# Exploring a minibinder against peptide deformylase

The target is peptide deformylase from Bacillales.

Target sequence: MAIRIIVKDPDPVLREPAMEVTKFNSNLKKLLKDMAETMYDADGVGLAAPQVGISKRVIVVDIGDENGLIEMVNPVIVEEEGEQLGPEGCLSIPNLNGDVMRSDRIVVKGQNSDGETFTVEAQGFLSRAFQHEVDHLNGILFTDLAESVYDISERQKKGGE

Starting binder: ESFEQELGKELLRALRAERAEVRRRIAAGELSEAEQAEAKQMLRRNRQAVEALLREKGIPFYG

Co-folded model of the target and the binder:
Amino acid sequence: MAIRIIVKDPDPVLREPAMEVTKFNSNLKKLLKDMAETMYDADGVGLAAPQVGISKRVIVVDIGDENGLIEMVNPVIVEEEGEQLGPEGCLSIPNLNGDVMRSDRIVVKGQNSDGETFTVEAQGFLSRAFQHEVDHLNGILFTDLAESVYDISERQKKGGE
Amino acid sequence: ESFEQELGKELLRALRAERAEVRRRIAAGELSEAEQAEAKQMLRRNRQAVEALLREKGIPFYG
Repeated sequence: MAIRIIVKDPDPVLREPAMEVTKFNSNLKKLLKDMAETMYDADGVGLAAPQVGISKRVIVVDIGDENGLIEMVNPVIVEEEGEQLGPEGCLSIPNLNGDVMRSDRIVVKGQNSDGETFTVEAQGFLSRAFQHEVDHLNGILFTDLAESVYDISERQKKGGE
Repeated sequence: ESFEQELGKELLRALRAERAEVRRRIAAGELSEAEQAEAKQMLRRNRQAVEALLREKGIPFYG
């Protein structure tokens, strides 16, 4: 087990477009395993490789549902439908939450650790988690998109939410 | 760390622990096909209840 350090905003790696993975080898499998363990240790539902200082297009997601851990390499959102507004937080921005508009349903296409293509149809919270993590691969943080952002230490939402 | 943040984390841990126990029992041959279906439905209901509670309280999950 290897818990990695979660980098924090404004670390420049969080703003770099991540590189596509072209080699599906033991280093990739180790990265995926370490990212999952890091996500679980932090009580997160998702993690993108830039958040552990690795500028590669690799994500892990587990919202605690029956799908379990989803490890996806080179993810691309290929369908989007609907809208949802809801709260998000980020392990790389620990003091802030915000309300972010996302697609309600998506289809995301990517590869497993062996390079085999697969798709996930996601709705609701799972859809939100995937969109959040894919944004990390493009150097986009939820604070860029949020309609409202608030400091968790203040304990109250602003604007009558 | 606020009470609401800790609550969200505790509920997520509980969902994951429950799923892990169901998977262990299936792998150990402890559940019939009908019991497996019941367990999976229970996991789905509990996740939905947690999501509804966290939405009501404005507590996000973290990515």

All structures and binding outcomes here are computed predictions, not measurements.

## Candidate 1

What does Leu12Met + Pro60Ile do to the starting design, our first reference?

It is predicted to destabilize the complex and is dropped. Binder residue 12 trades target Val45 for Ile63, while Ile60 keeps proline's neighbours. The binder's Gln5 also loses target Ile152. Neither substitution can be blamed separately.

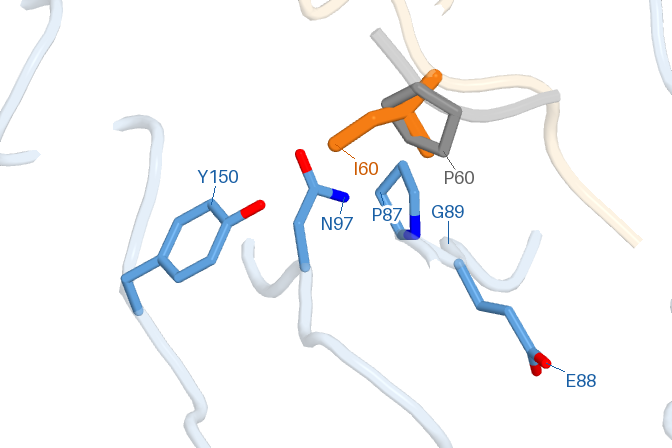
Pro60Ile near target Pro87, Glu88 and Asn97, with the old side chain gray, the new one orange and target residues blue. The close-ups each come from a single predicted structure, whose polar contacts are dashed; the discussion ignores those that don't recur across predictions.

## Candidate 2

How does Arg16Tyr fare?

Strong destabilization is predicted, so the reference stays. Arg16 lies against target Tyr40 and hydrogen-bonds to the target backbone at Gly44 and Asp62. The variant cannot be placed reliably, but tyrosine probably cannot bridge those groups as arginine's branched tip does.

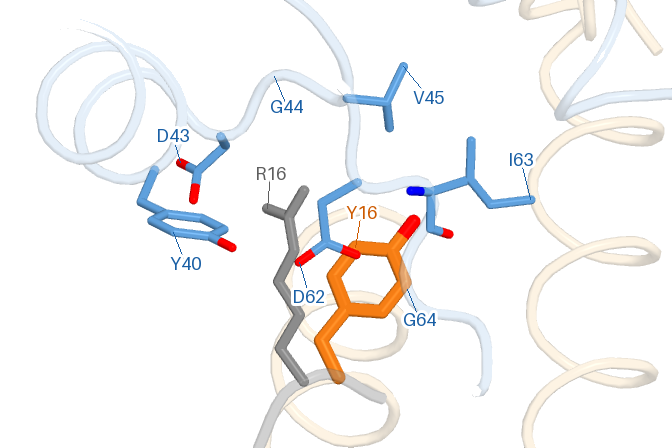
Arg16Tyr overlaid on the reference pose, with target Tyr40, Gly44 and Asp62.

## Candidate 3

What follows from Arg19Thr?

It is predicted to destabilize the complex greatly and is discarded. Arg19 forms a salt bridge with target Asp62 and a hydrogen bond to the backbone of target Asp65. Threonine's placement is uncertain, but it likely lacks the charge and reach this acidic loop favors.

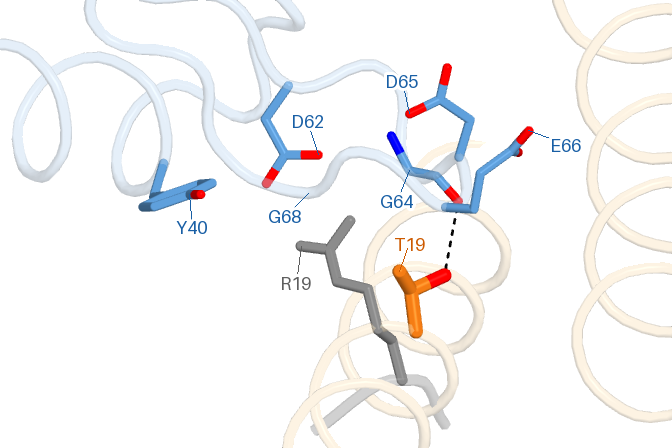
Arg19Thr with target Asp62, Asp65 and Gly68.

## Candidate 4

What happens with Gly63His?

It is predicted to stabilize the complex and becomes the reference. The binder's terminal residue keeps its backbone hydrogen bonds to target Gly89 and Leu91 and adds one to target Gln51. Histidine also nestles against the target's Val45, Ala129 and His132 and hydrogen-bonds to its Glu133. The polar ring apparently fills a pocket that glycine leaves empty.

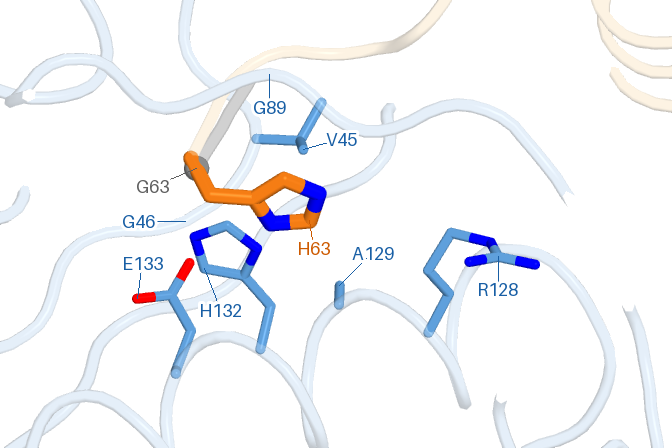
Gly63His with target Val45, Ala129, His132 and Glu133.

## Candidate 5

What is the effect of Tyr62Arg?

Predicted stability is about the same, and tyrosine stays. Arginine adds hydrogen bonds to the target backbone at Cys90 and Pro94 but gives up contact with target Leu91, and binder Phe61 loses a backbone bond to target Gly89. Gains and losses may cancel.

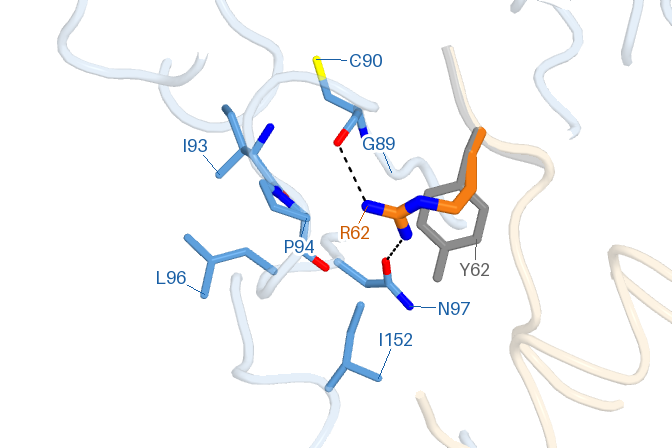
Tyr62Arg with target Cys90, Pro94 and Asn97.

## Candidate 6

How does Arg47Glu + Tyr62Phe compare?

The pair is predicted to destabilize the complex severely and is rejected, with no dependable binding geometry. Arg47 touches target Asp65 and pairs with target Glu66, so glutamate may be repelled there. Phenylalanine lacks the hydroxyl that presumably bonds to target Asn97. Either change could matter.

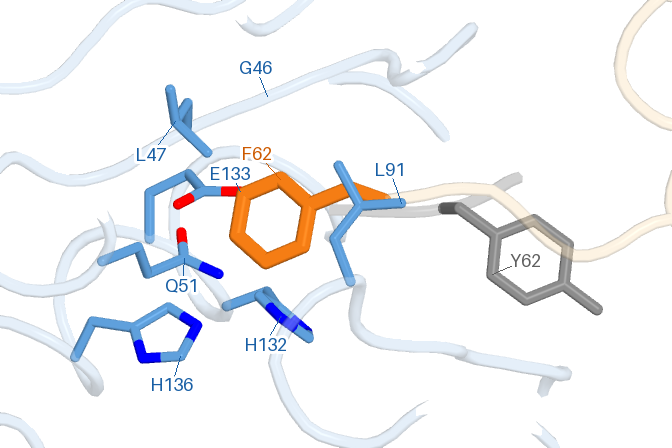
Tyr62Phe with target Leu91, His132 and Glu133.

## Candidate 7

What comes of Phe3Pro + Tyr62Arg?

Modelled stability hardly moves, and the reference stands. Phe3 has no lasting target contact, and proline only grazes target Gln156. Arg62 again bonds to the target backbone at Cys90 and Pro94 while binder Phe61 loses its backbone bond, suggesting a similar trade.

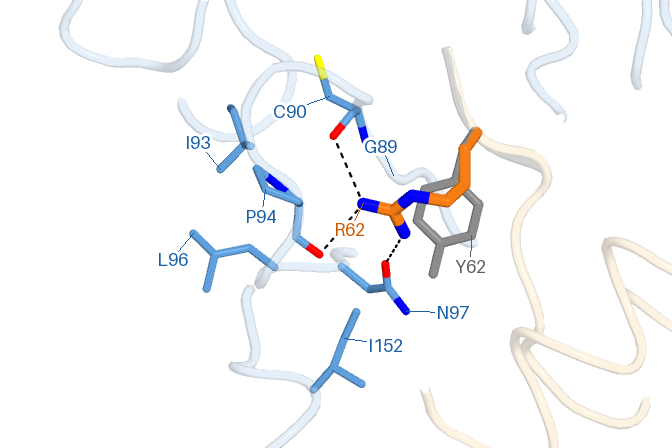
Tyr62Arg with target Gly89, Cys90 and Pro94.

## Candidate 8

What about Glu51Gln + Pro60Leu?

A large destabilization is predicted, so neither is kept. In the reference, Glu51 rests against target Phe125, and Pro60 against target Pro87, Glu88 and Asn97. Losing proline's rigidity might loosen the binder's tail, but the modelled arrangement is too uncertain to show a cause.

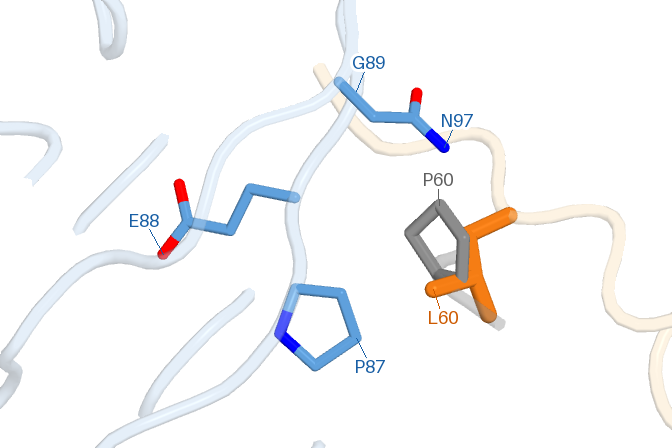
Pro60Leu with target Pro87, Glu88 and Asn97.

## Candidate 9

How does the complex respond to Glu4Asp + Arg44Asn?

Its predicted stability is essentially unchanged, and the pair is not adopted. Asp4 picks up target Gln156, while the shorter Asn44 only brushes target Glu66, which arginine contacts more fully. The binder seems not to depend heavily on Arg44.

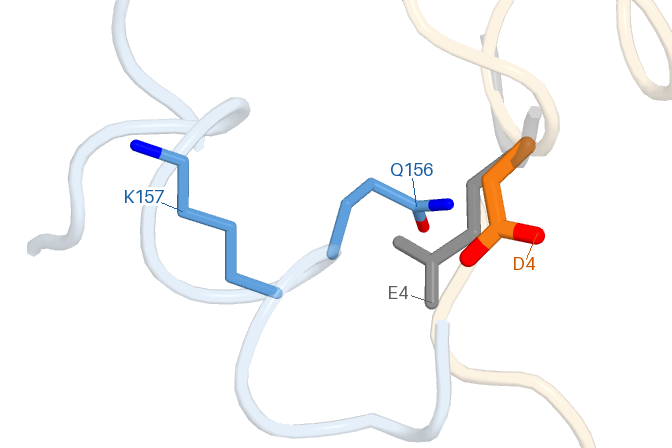
Glu4Asp with target Gln156 and Lys157.

## Candidate 10

What does Arg47Ala + Tyr62Arg do?

Together they are predicted to stabilize the complex, and both join His63 in the reference. Arg62 hydrogen-bonds to the target backbone at Cys90, Ile93 and Pro94. Ala47 gives up the salt bridge to target Glu66, but binder Lys40 and Leu43 now meet that residue, and binder Glu51 bonds to the backbone of target Phe125. Since Tyr62Arg alone is neutral, the smaller residue 47 may let the binder settle differently.

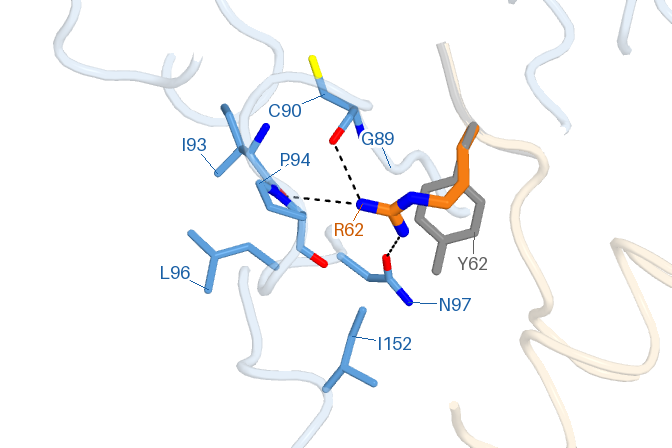
Tyr62Arg with target Cys90, Ile93 and Pro94.

## Candidate 11

Where does Arg16Ser + Leu43Glu lead?

It is predicted to destabilize the complex sharply and is set aside. Serine keeps none of arginine's contacts with target Tyr40, Gly44 and Asp62, while Glu43 puts a negative charge beside target Glu66. Both could contribute, though candidate 2 already suggests that Arg16 matters.

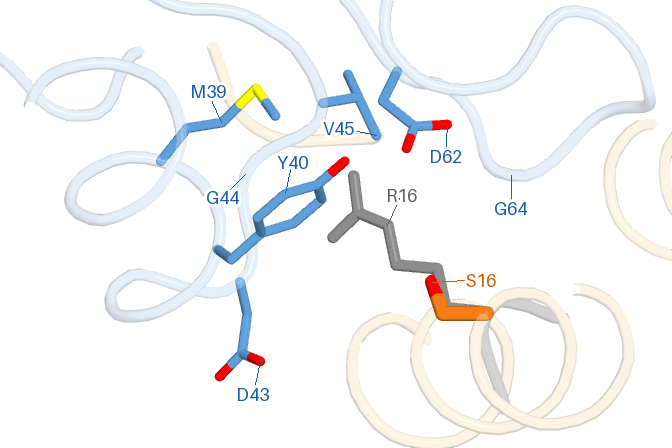
Arg16Ser with target Tyr40, Gly44 and Asp62.

## Candidate 12

How does Gly8Ala + Arg62Tyr fare?

The prediction is a far less stable complex, so the reference holds. Residue 8 makes no persistent target contact in either form. Tyr62 retains only target Gly89, and the binder shifts, its first helix losing contacts with target Asp43, Val45 and Ile152. Tyrosine is accommodated in earlier designs, so its effect may depend on the surrounding sequence.

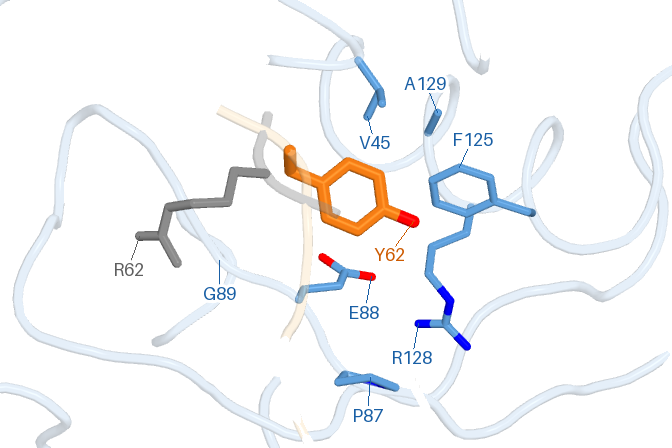
Arg62Tyr with target Val45, Gly89 and Phe125.

## Candidate 13

What results from Leu12Met + Ile59Ser?

These are predicted to destabilize the complex greatly and are dropped. Met12 leaves target Val45, and Ser59 loses isoleucine's faint contact with target Pro87. The binder moves, breaking its Arg13 salt bridge to target Asp43. Both Met12 candidates lose the Val45 contact, hinting that branched leucine fits better, though neither isolates it.

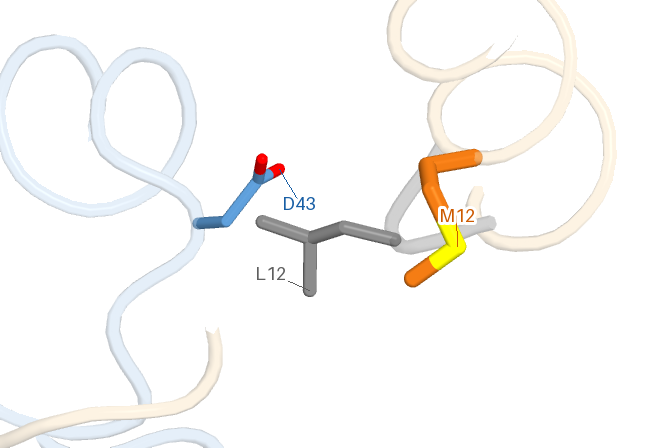
Leu12Met with the two binders superimposed, beside target Asp43.

## Candidate 14

What is the outcome of Ala47Tyr + Arg62Ala?

Computed stability stays roughly level, and the reference is retained. Ala62 keeps the backbone bond to target Val45 but loses arginine's side-chain hydrogen bonds. Tyr47 spreads across target Ile63, Gly64 and Asp65, and binder Phe61 regains its bond to target Gly89, which may compensate.

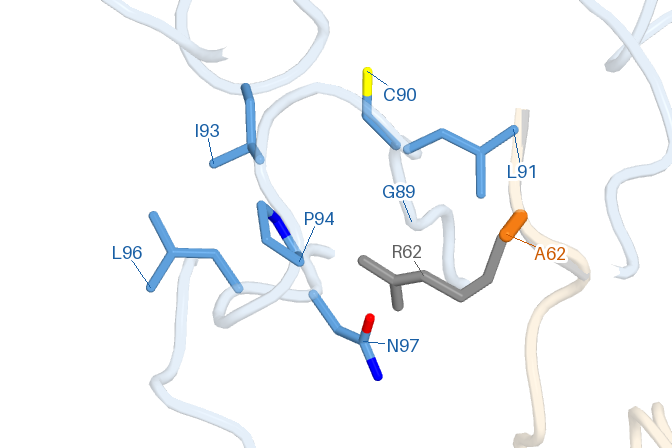
Arg62Ala with target Cys90, Leu91 and Asn97.

## Candidate 15

What happens with Arg16Leu?

It is predicted to destabilize the complex heavily and is rejected. Leucine finds no steady partner, and the repositioned binder loses first-helix contacts with target Asp43, Val45 and Ile152. Hydrophobic bulk apparently cannot replace arginine's hydrogen bonds to the target backbone.

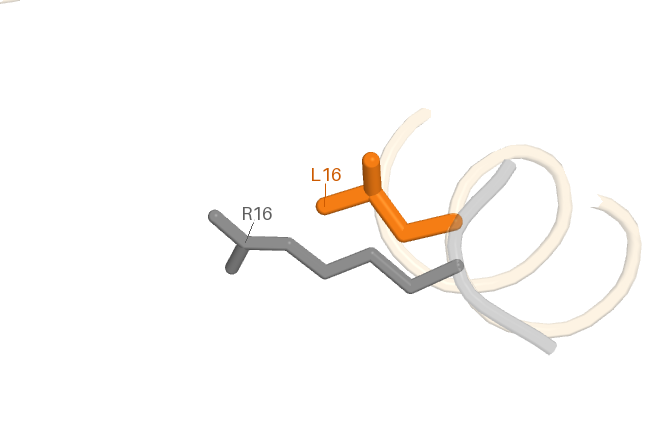
Arg16Leu with the two binders superimposed and no target residue drawn.

## Candidate 16

How does Leu12Glu + Arg23Gln compare?

Destabilization is predicted, and neither is carried forward. Glu12 still meets target Val45, but a charge against that hydrophobic side chain is probably costly. Gln23 also loses arginine's light contacts with target Glu66, Asn67 and Gly68.

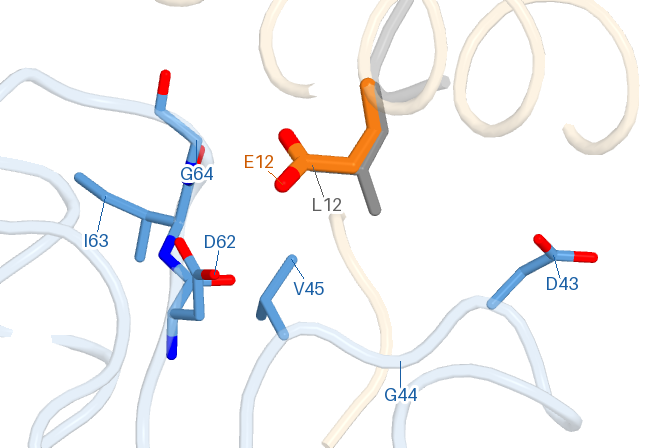
Leu12Glu with target Asp43, Val45 and Ile63.

## Candidate 17

What follows from Glu4Asp + Gly8Ala?

The pair is predicted to stabilize the complex and enters the reference. Contacts do not explain this: residue 4 loses a salt bridge to target Arg155, and neither new side chain steadily touches the target. Alanine may firm up the first helix, but that is conjecture.

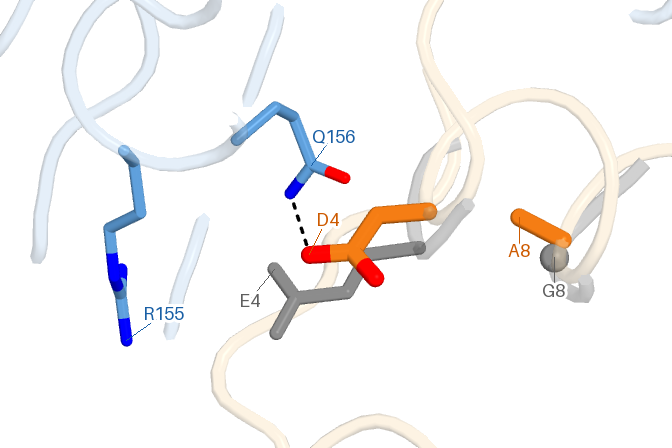
Glu4Asp + Gly8Ala with target Arg155 and Gln156.

## Candidate 18

What does Arg13Met + Phe61Ser do?

It is predicted to destabilize the complex, leaving the reference in place. Met13 loses the salt bridge to target Asp43, although binder Lys9 forms one instead. Ser61 still meets target Val45 and Phe125 and adds a backbone bond to target Gly89, but offers much less hydrophobic surface. Either loss may be responsible.

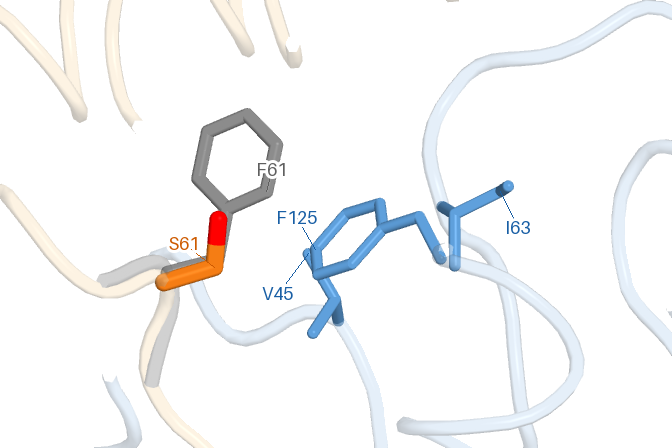
Phe61Ser with target Val45, Ile63 and Phe125.

## What does this target want from a binder?

The best design is candidate 17, carrying Glu4Asp + Gly8Ala + Arg47Ala + Tyr62Arg + Gly63His. Its confidently modelled complex is predicted to be far more stable than the starting one.

Final binder: ESFDQELAKELLRALRAERAEVRRRIAAGELSEAEQAEAKQMLRRNAQAVEALLREKGIPFRH

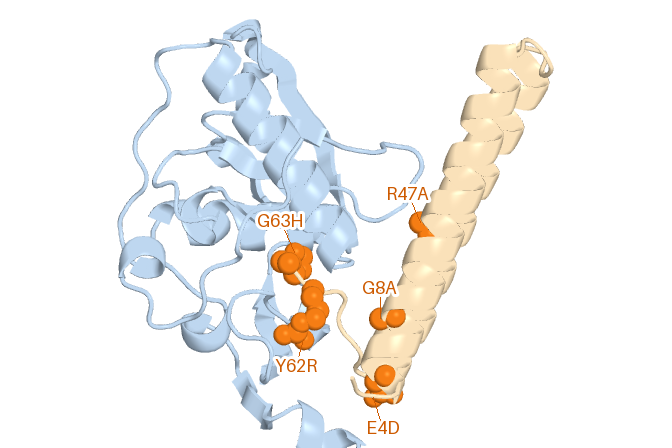
The whole final complex, with the target pale blue, the binder pale orange and side chains that differ from the start as orange spheres.

On the binder's first helix, the predictions favor Arg16 and Arg19, whose long, charged side chains engage the target's Gly44, Asp62 and Asp65. Paired substitutions suggest, less firmly, keeping Leu12 against target Val45 and Arg13 beside target Asp43.

In the tail, they favor histidine at 63, reaching target His132 and Glu133, and probably rigid Pro60 and aromatic Phe61. Positions 47 and 62 are best considered together: alanine with arginine does about as well as tyrosine with alanine. Asp4 and Ala8 are favored as a pair.

The predictions argue most clearly against replacing Arg16 or Arg19. More tentatively, they disfavor methionine or glutamate at 12, and acidic side chains at 43 or 47 facing the target's acidic loop.